# Designing a minibinder for a SpoIIAA-like protein

The starting design is an 89-residue minibinder that rests two helices against a SpoIIAA-like protein from Hymenobacter.

Target: MSIPGSALADAPDPRRNLRLMDEEQPFFLHDEYGLPLLRYTYYPAEQLLHTQWYGNLTADSVIFGAQTTLVLAQQLGYAYLLNDTSQTTGDWSEAMAWLEYEWLPQAQEYGLRACAYVYTQNMDNQLMALDFLTHLEAYLPIKPFPDLEAARAWLLQQR

Starting design: MTKDQKRIEMAYLLSLIFMKFLKEKISFDELIKEVEEAMEKYKDALSEEEYEEMEEALEDLKETKGKPLKEVKKKAKEVFLDFLRILFS

Folding the sequences together gives this model.
């Protein structure tokens, strides 16, 4: 069971940074006031990225967060997105065209296979968001959930 | 603090700095100064190549000085995303 010390330990571990975006040290993207906008936790064994949004969302903040999430798709190679808006308010309806026509094709190119959306009772655009997800089902498995555990279980079944 | 922890901390700080600029809470010159200070503070968590890549991206941003604000903000977003790509590589 011992791992020998290695004089040949020069090969980069492509998953080294993945361990640092775990539950003990997640990555936070901030708003202009220094408050969290997004919390990222990556589960490499499942290829699952949990994105938890915070605060009052706007189209601009959603686009910026989605652009950041796309960089992570390129670098981490996650296939399953647990998109958690359960603690948010606001209206990001004006981002929907950009998400469909700009973000989604790139996310799929980088390996996105399924998305679970955890919704909140307090989102101003919630009915429009659910309708938007129904539209996106033409491109990939995507499903809304009121509960994070159910969303995660469904995503893991898409493997 | 490990190098990996410093890289996450740097990403955290850069997120705040760039967001302040994008929401017009700091000036362009203040943005450049704060980014340069962050790069010096976390230099020991970056390889020489990574530091040089960040410097090149920052120079691209500096070249937008005096252009319309919309164009400057677009480049700032691109540079921030380049920084994240480096830090999470």
């Amino acid at each position: 069971m011992s791992i020998p010390g290695s004089a040949l330990a020069d090969a980069p571990d492509p998953r080294r940074n993945l361990r640092l975006m775990d539950e003990e040290q997640p990555f936070f993207l901030h708003d202009e006031y220094g408050l969290p906008l997004l919390r990222y936790t990556y589960y490499p064994a499942e290829q699952l990225l949990h994105t938890q949004w915070y605060g009052n969302l706007t189209a601009d903040s959603v686009i910026f967060g989605a652009q950041t999430t796309l960089v992570l798709a390129q670098q981490l190679g996650y296939a399953y997105l647990l998109n958690d808006t359960s603690q948010t308010t606001g209206d990001w309806s004006e981002a929907m065209a950009w998400l469909e026509y700009e973000w989604l094709p790139q996310a799929q190119e980088y390996g996105l296979r399924a998305c679970a959306y955890v919704y909140t009772q307090n989102m101003d655009n919630q009915l429009m968001a659910l309708d938007f997800l129904t539209h996106l089902e033409a491109y990939l498995p995507i499903k809304p959930f009121p509960d994070l555990e159910a969303a995660r279980a469904w995503l893991l079944q898409q493997r | 603090m490990t190098k990996d922890q410093k890289r996450i901390e740097m990403a955290y700080l850069l997120s705040l700095i760039f967001m302040k600029f994008l929401k017009e809470k700091i000036s362009f010159d203040e943005l450049i100064k704060e980014v340069e200070e962050a790069m010096e503070k976390y230099k020991d968590a970056l390889s020489e190549e990574e530091y040089e890549e960040m410097e090149e991206a920052l120079e691209d941003l500096k070249e937008t000085k005096g252009k319309p604000l919309k164009e400057v903000k677009k480049k700032a977003k691109e540079v921030f995303l380049d920084f994240l790509r480096i830090l999470f590589s």

Binder helix 1 runs along the target's F27–H30 strand and its flanking loops. Helix 4 lies against that strand and the target helix bearing F64, Q67 and V71.

All structures and binding effects here are computed predictions, not measurements. Each mutant is made from, and compared with, the best design so far, called the template. Replacements always refer to binder residues.

## Mutant 1

Problem: If K20G were the only difference from the template, would predicted binding remain the same?

Solution: No, it would decrease. K20, in helix 1, only grazes target E32, and the mutant cannot be placed reliably on the target. Glycine may destabilize the helix, and it removes a positive charge near an acidic loop.

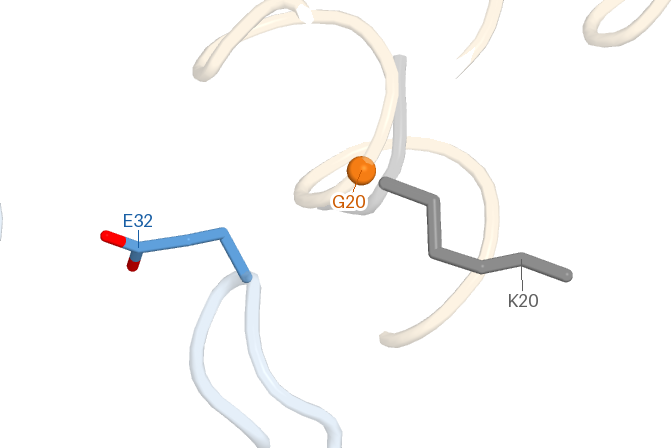
K20G near target E32, with the old side chain in gray, the new in orange and target residues in blue. Dashes in these pictures mark polar contacts in a single prediction; the text goes by what most predictions agree on, which may be fewer bonds.

## Mutant 2

Problem: Evaluate A11L with F88Y: better binder, worse binder, or equivalent?

Solution: Equivalent, by prediction, so the template stays. In helix 1, leucine keeps alanine's contact with target F27. In helix 4, Y88 still touches target L72 but trades M21 and F27 for a hydrogen bond to E24. Binder L84 gains contacts while helix 1 loses some, so the changes may offset each other.

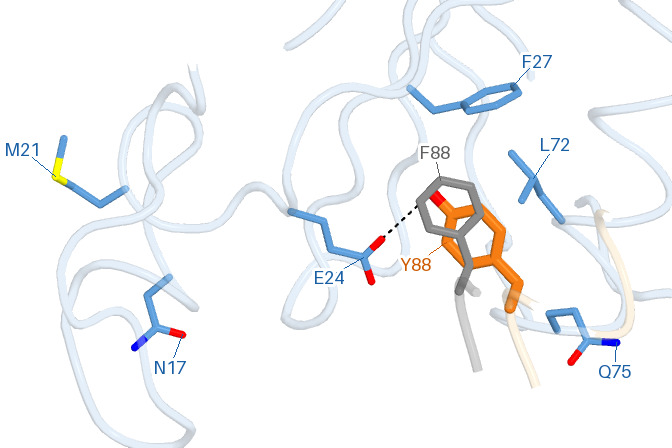
F88Y among target M21, E24, F27 and L72.

## Mutant 3

Problem: What's the likely effect of F88K?

Solution: Likely a loss in binding. F88 nestles among target M21, F27 and L72, whereas the lysine mutant yields no dependable model of the complex. Burying a charge among these nonpolar side chains is probably costly.

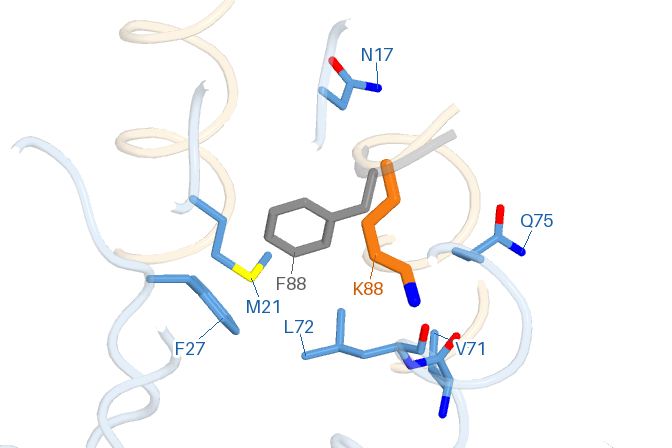
F88K overlaid on the template's pose, near target M21, F27 and L72.

## Mutant 4

Problem: If S15A and F88L were the only differences, would predicted binding remain the same?

Solution: No, it would decrease, and the mutant's placement is uncertain. S15, in helix 1, touches target L29 and hydrogen-bonds to the H30 backbone. Alanine lacks that hydroxyl, while leucine may fill less of the hydrophobic patch than F88. Either replacement could be responsible.

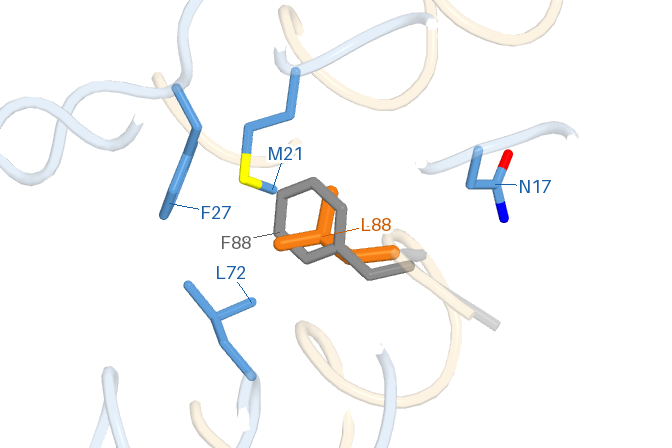
F88L overlaid on the template's pose, near target M21, F27 and L72.

## Mutant 5

Problem: Evaluate K25Y with F80Y: better binder, worse binder, or equivalent?

Solution: A worse binder is predicted, with no trustworthy docked arrangement. In the template, loop residue K25 meets target E32 and Y33, and F80 in helix 4 meets L29 and F64. Losing a charge beside glutamate or adding a hydroxyl to a nonpolar contact could each hurt.

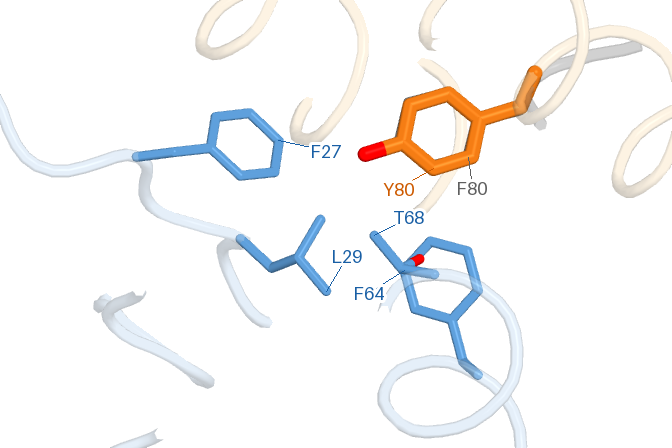
F80Y near target F27, L29, F64 and T68.

## Mutant 6

Problem: What's the likely effect of Q5N with F80L?

Solution: Likely a loss in binding, with the binder's position again unresolved. Both side chains shrink, so N5 in helix 1 may fall short of target Q25, and L80 may cover L29 and F64 less fully. Both mutants lacking F80 fare poorly, but each carries a second replacement.

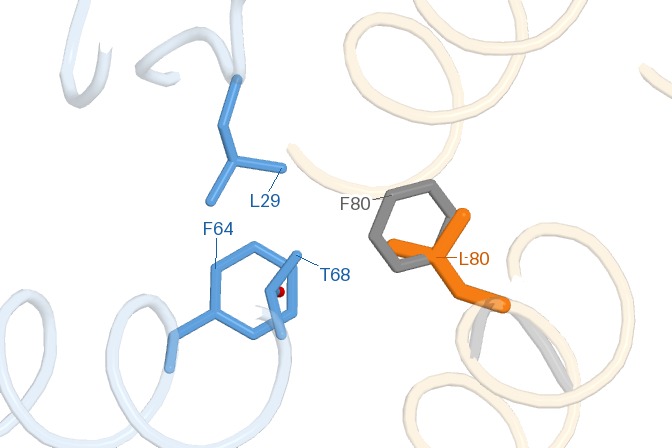
F80L overlaid on the template's pose, near target L29, F64 and T68.

## Mutant 7

Problem: If Y12S were the only difference, would predicted binding remain the same?

Solution: No, it would increase greatly, and this mutant becomes the template. Y12, in helix 1, lies against target F28 and H30 and hydrogen-bonds to H30. Serine instead bonds to the F28 backbone, while its own backbone bonds to H30. Binder I8 now reaches target F27, and binder S15 also bonds to the F28 backbone. The smaller side chain seems to let the helix settle against the strand.

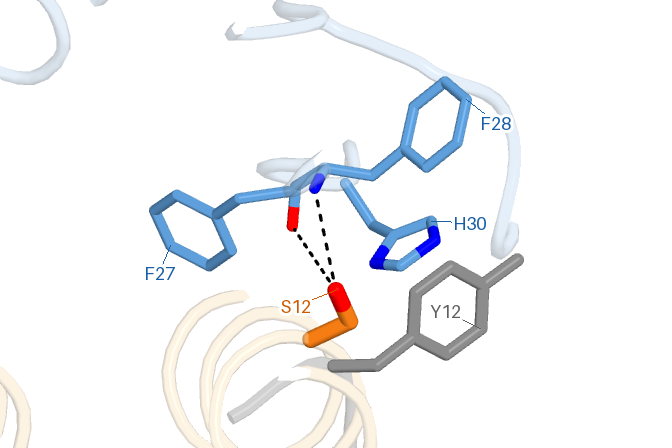
Y12S beside target F27, F28 and H30.

## Mutant 8

Problem: Evaluate K77V: better binder, worse binder, or equivalent?

Solution: A better binder is predicted, and V77 joins the template. K77, in helix 4, leans on target F64, whereas valine only brushes Q67. Binder S15 also loses its bond to the F28 backbone. The contacts do not explain the gain, though removing a long, charged side chain from a hydrophobic surface may help.

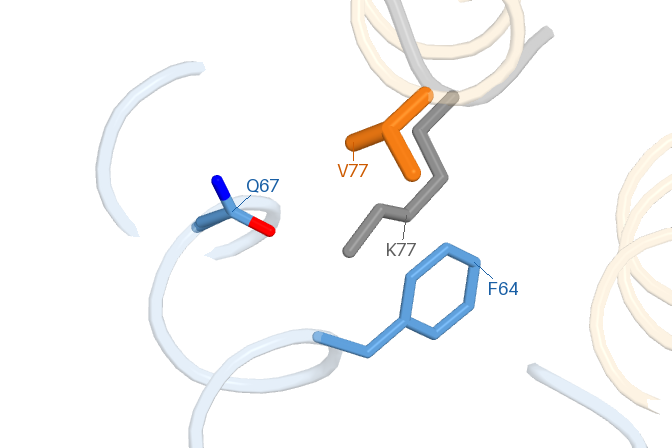
K77V near target F64 and Q67.

## Mutant 9

Problem: What's the likely effect of L16H with L81F?

Solution: Likely no real change in binding, so neither is kept. L16, in helix 1, touches target H30 and G34. Histidine adds E32 and Y33, with hydrogen bonds to the E32 and G34 backbone. In helix 4, F81 retains target Q67 but exchanges V71 for F64 and T68. Elsewhere, binder S15 loses a bond to H30 and binder F88 leaves target L20. Gains and losses may cancel.

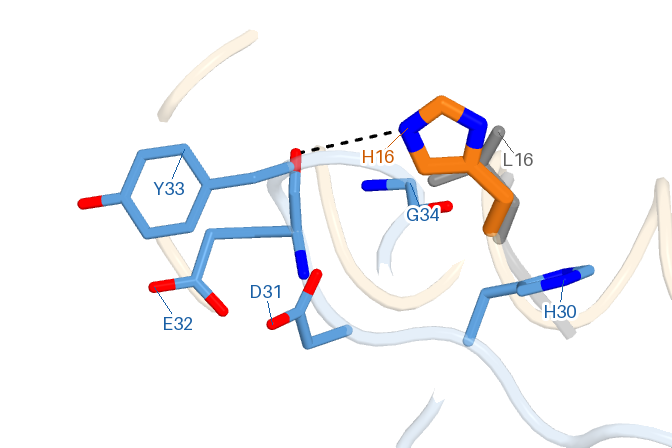
L16H beside target H30 through G34.

## Mutant 10

Problem: If F88M were the only difference, would predicted binding remain the same?

Solution: Yes, it would stay about the same, and F88 remains. Methionine gives up target L20 but keeps M21, F27, L72 and Q75, while binder L84 picks up V71. A long, flexible, nonpolar side chain apparently covers this patch about as well as the ring.

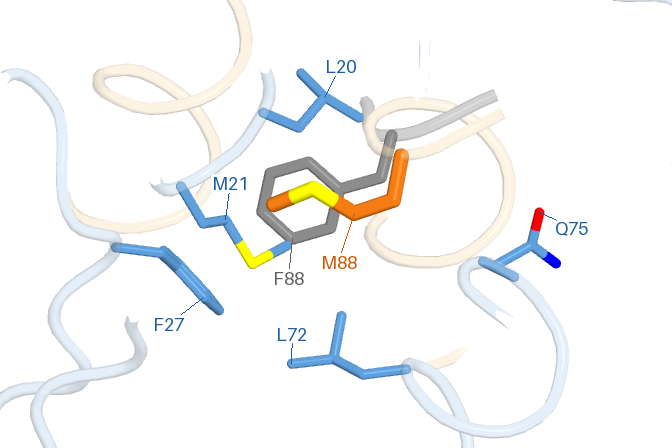
F88M among target L20, M21, F27, L72 and Q75.

## Mutant 11

Problem: Evaluate R85A: better binder, worse binder, or equivalent?

Solution: Equivalent in the prediction, leaving the template unchanged. R85, in helix 4, touches target V71 and hydrogen-bonds to Q74, while alanine only skims V71 and Q75. The arginine's bond seems to contribute little, perhaps because water can satisfy the same groups.

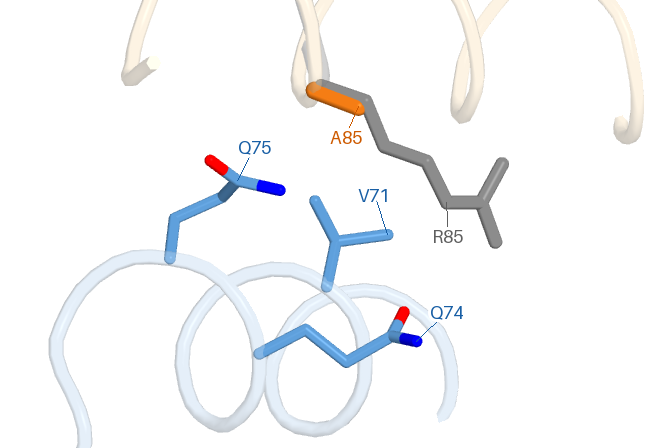
R85A near target V71, Q74 and Q75.

## Mutant 12

Problem: What's the likely effect of L81Y?

Solution: Likely a loss in binding. Tyrosine keeps leucine's contacts with target Q67 and V71, adds F64 and T68, and hydrogen-bonds to T68 and the F64 backbone. These additions do not explain the loss. Since phenylalanine is tolerated alongside L16H, burying the hydroxyl may cost more than its bonds repay.

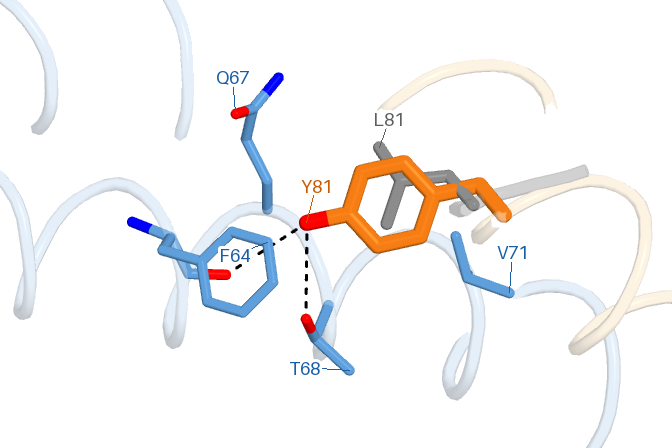
L81Y against target F64, Q67, T68 and V71.

## Mutant 13

Problem: If M19G and L81G were the only differences, would predicted binding remain the same?

Solution: No, it would decrease sharply. M19, in helix 1, spans target D31, E32 and F64, and L81 covers Q67 and V71. The glycines retain only faint contact, and binder Q5, S15 and L16 also lose interactions. Lost packing and less stable helices probably both matter, though neither replacement is tested alone.

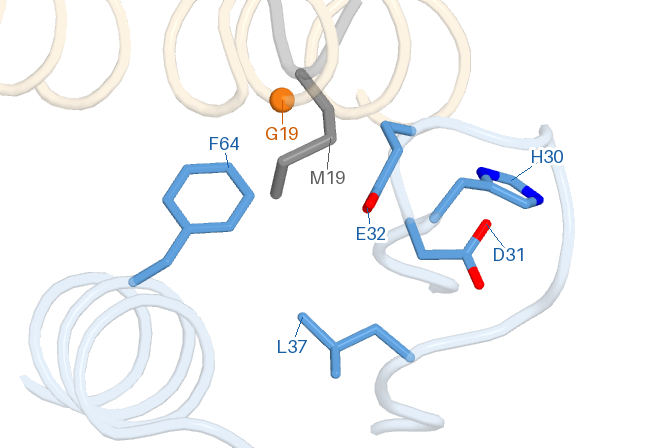
M19G near target D31, E32 and F64.

## Mutant 14

Problem: Evaluate V77T: better binder, worse binder, or equivalent?

Solution: Predicted to be equivalent, so V77 stays. Threonine resembles valine in shape and likewise only grazes target Q67. This suggests that the earlier gain owes more to removing lysine than to adding a hydrophobic group.

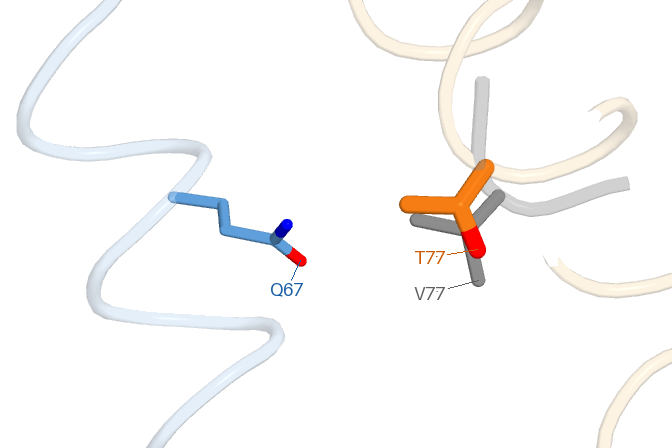
V77T near target Q67.

## Mutant 15

Problem: What's the likely effect of S15Q with M19V?

Solution: Likely a large loss in binding. Q15 keeps serine's bond to the target H30 backbone and reaches F64, but V19 retains only D31, giving up E32 and F64. Binder S12 loses its bonds to F28 and H30, and L16 leaves H30. Glutamine may push the helix off the strand, or valine may be too short; the pairing leaves this open.

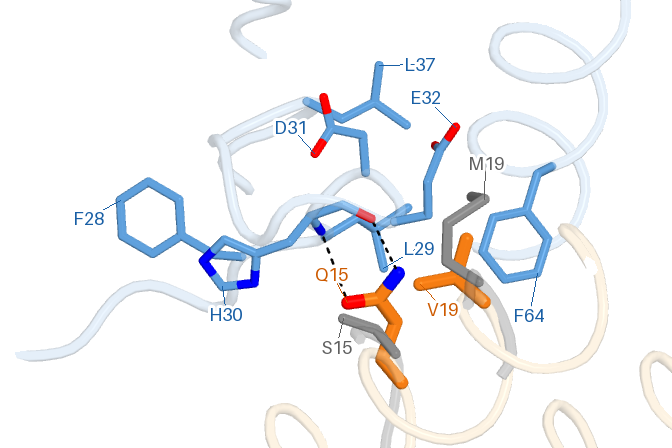
S15Q and M19V near target F28 through E32 and F64.

## Mutant 16

Problem: If R85S were the only difference, would predicted binding remain the same?

Solution: Yes, about the same, and the template stands. Serine swaps arginine's contacts with target V71 and Q74 for a hydrogen bond to Q75. Together with the alanine result, this suggests a permissive position.

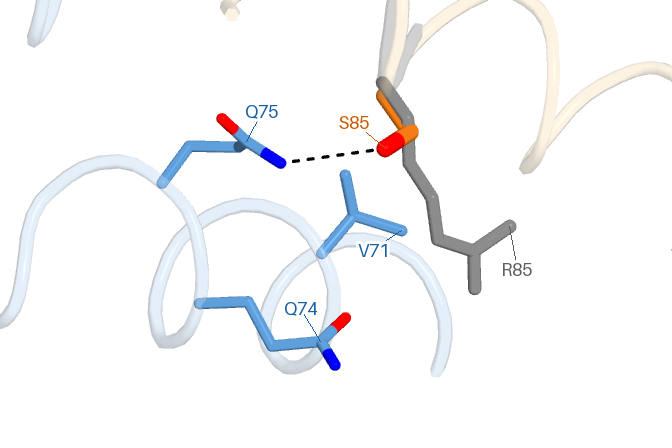
R85S near target V71, Q74 and Q75.

## Mutant 17

Problem: Evaluate S12T with L16H: better binder, worse binder, or equivalent?

Solution: A better binder is predicted, and both replacements are kept. T12 preserves the bond to the target F28 backbone and rests against F28 and H30, although the hydrogen bond to H30 disappears, as does one from binder S15. H16 leaves H30, touches E32, Y33 and G34, and bonds to the D31 and G34 backbone. Threonine's methyl may improve the fit while histidine secures the loop, but neither is isolated.

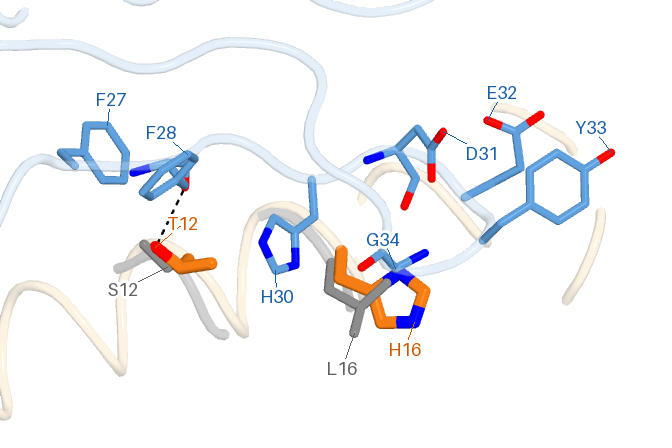
S12T and L16H along target F27 through G34.

## The final design

Mutant 17 is the best overall, carrying Y12T, L16H and K77V relative to the start. Its predicted binding is far better, and its interface is modelled with confidence.

Final design: MTKDQKRIEMATLLSHIFMKFLKEKISFDELIKEVEEAMEKYKDALSEEEYEEMEEALEDLKETKGKPLKEVKKKAVEVFLDFLRILFS

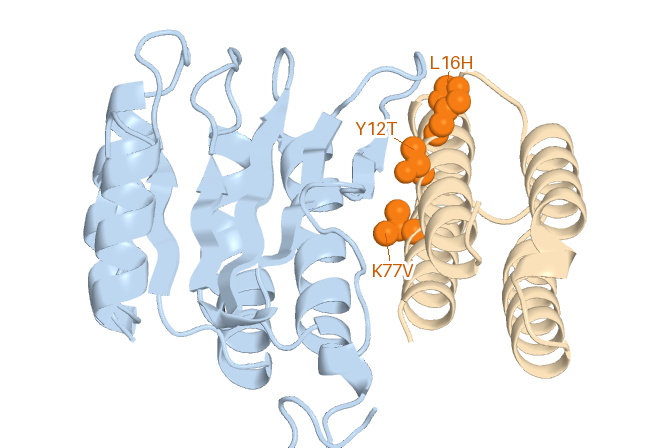
The final complex, with the target pale blue, the binder pale orange and the changed side chains as orange spheres.

## What this target wants

Along the target's F27–H30 strand, the predictions favor small hydroxyl-bearing side chains that bond to the backbone. The clearest case is serine or threonine in place of tyrosine at binder position 12. S15 fits the same pattern, and H16 extends it to the D31–G34 loop, though the evidence for both comes from paired replacements.

The target's hydrophobic surface favors nonpolar partners: M19 and F80 against F64, L81 against V71, and phenylalanine or methionine at 88 against M21, F27 and L72. Support for M19 and F80 also rests on paired replacements. Position 77 does better with compact valine or threonine than with lysine, while 85 accepts arginine, alanine or serine.

The predictions argue against lysine at 88, tyrosine at 81 and glycine in the interface helices, even at the lightly engaged position 20. Extra contacts alone do not ensure better predicted binding.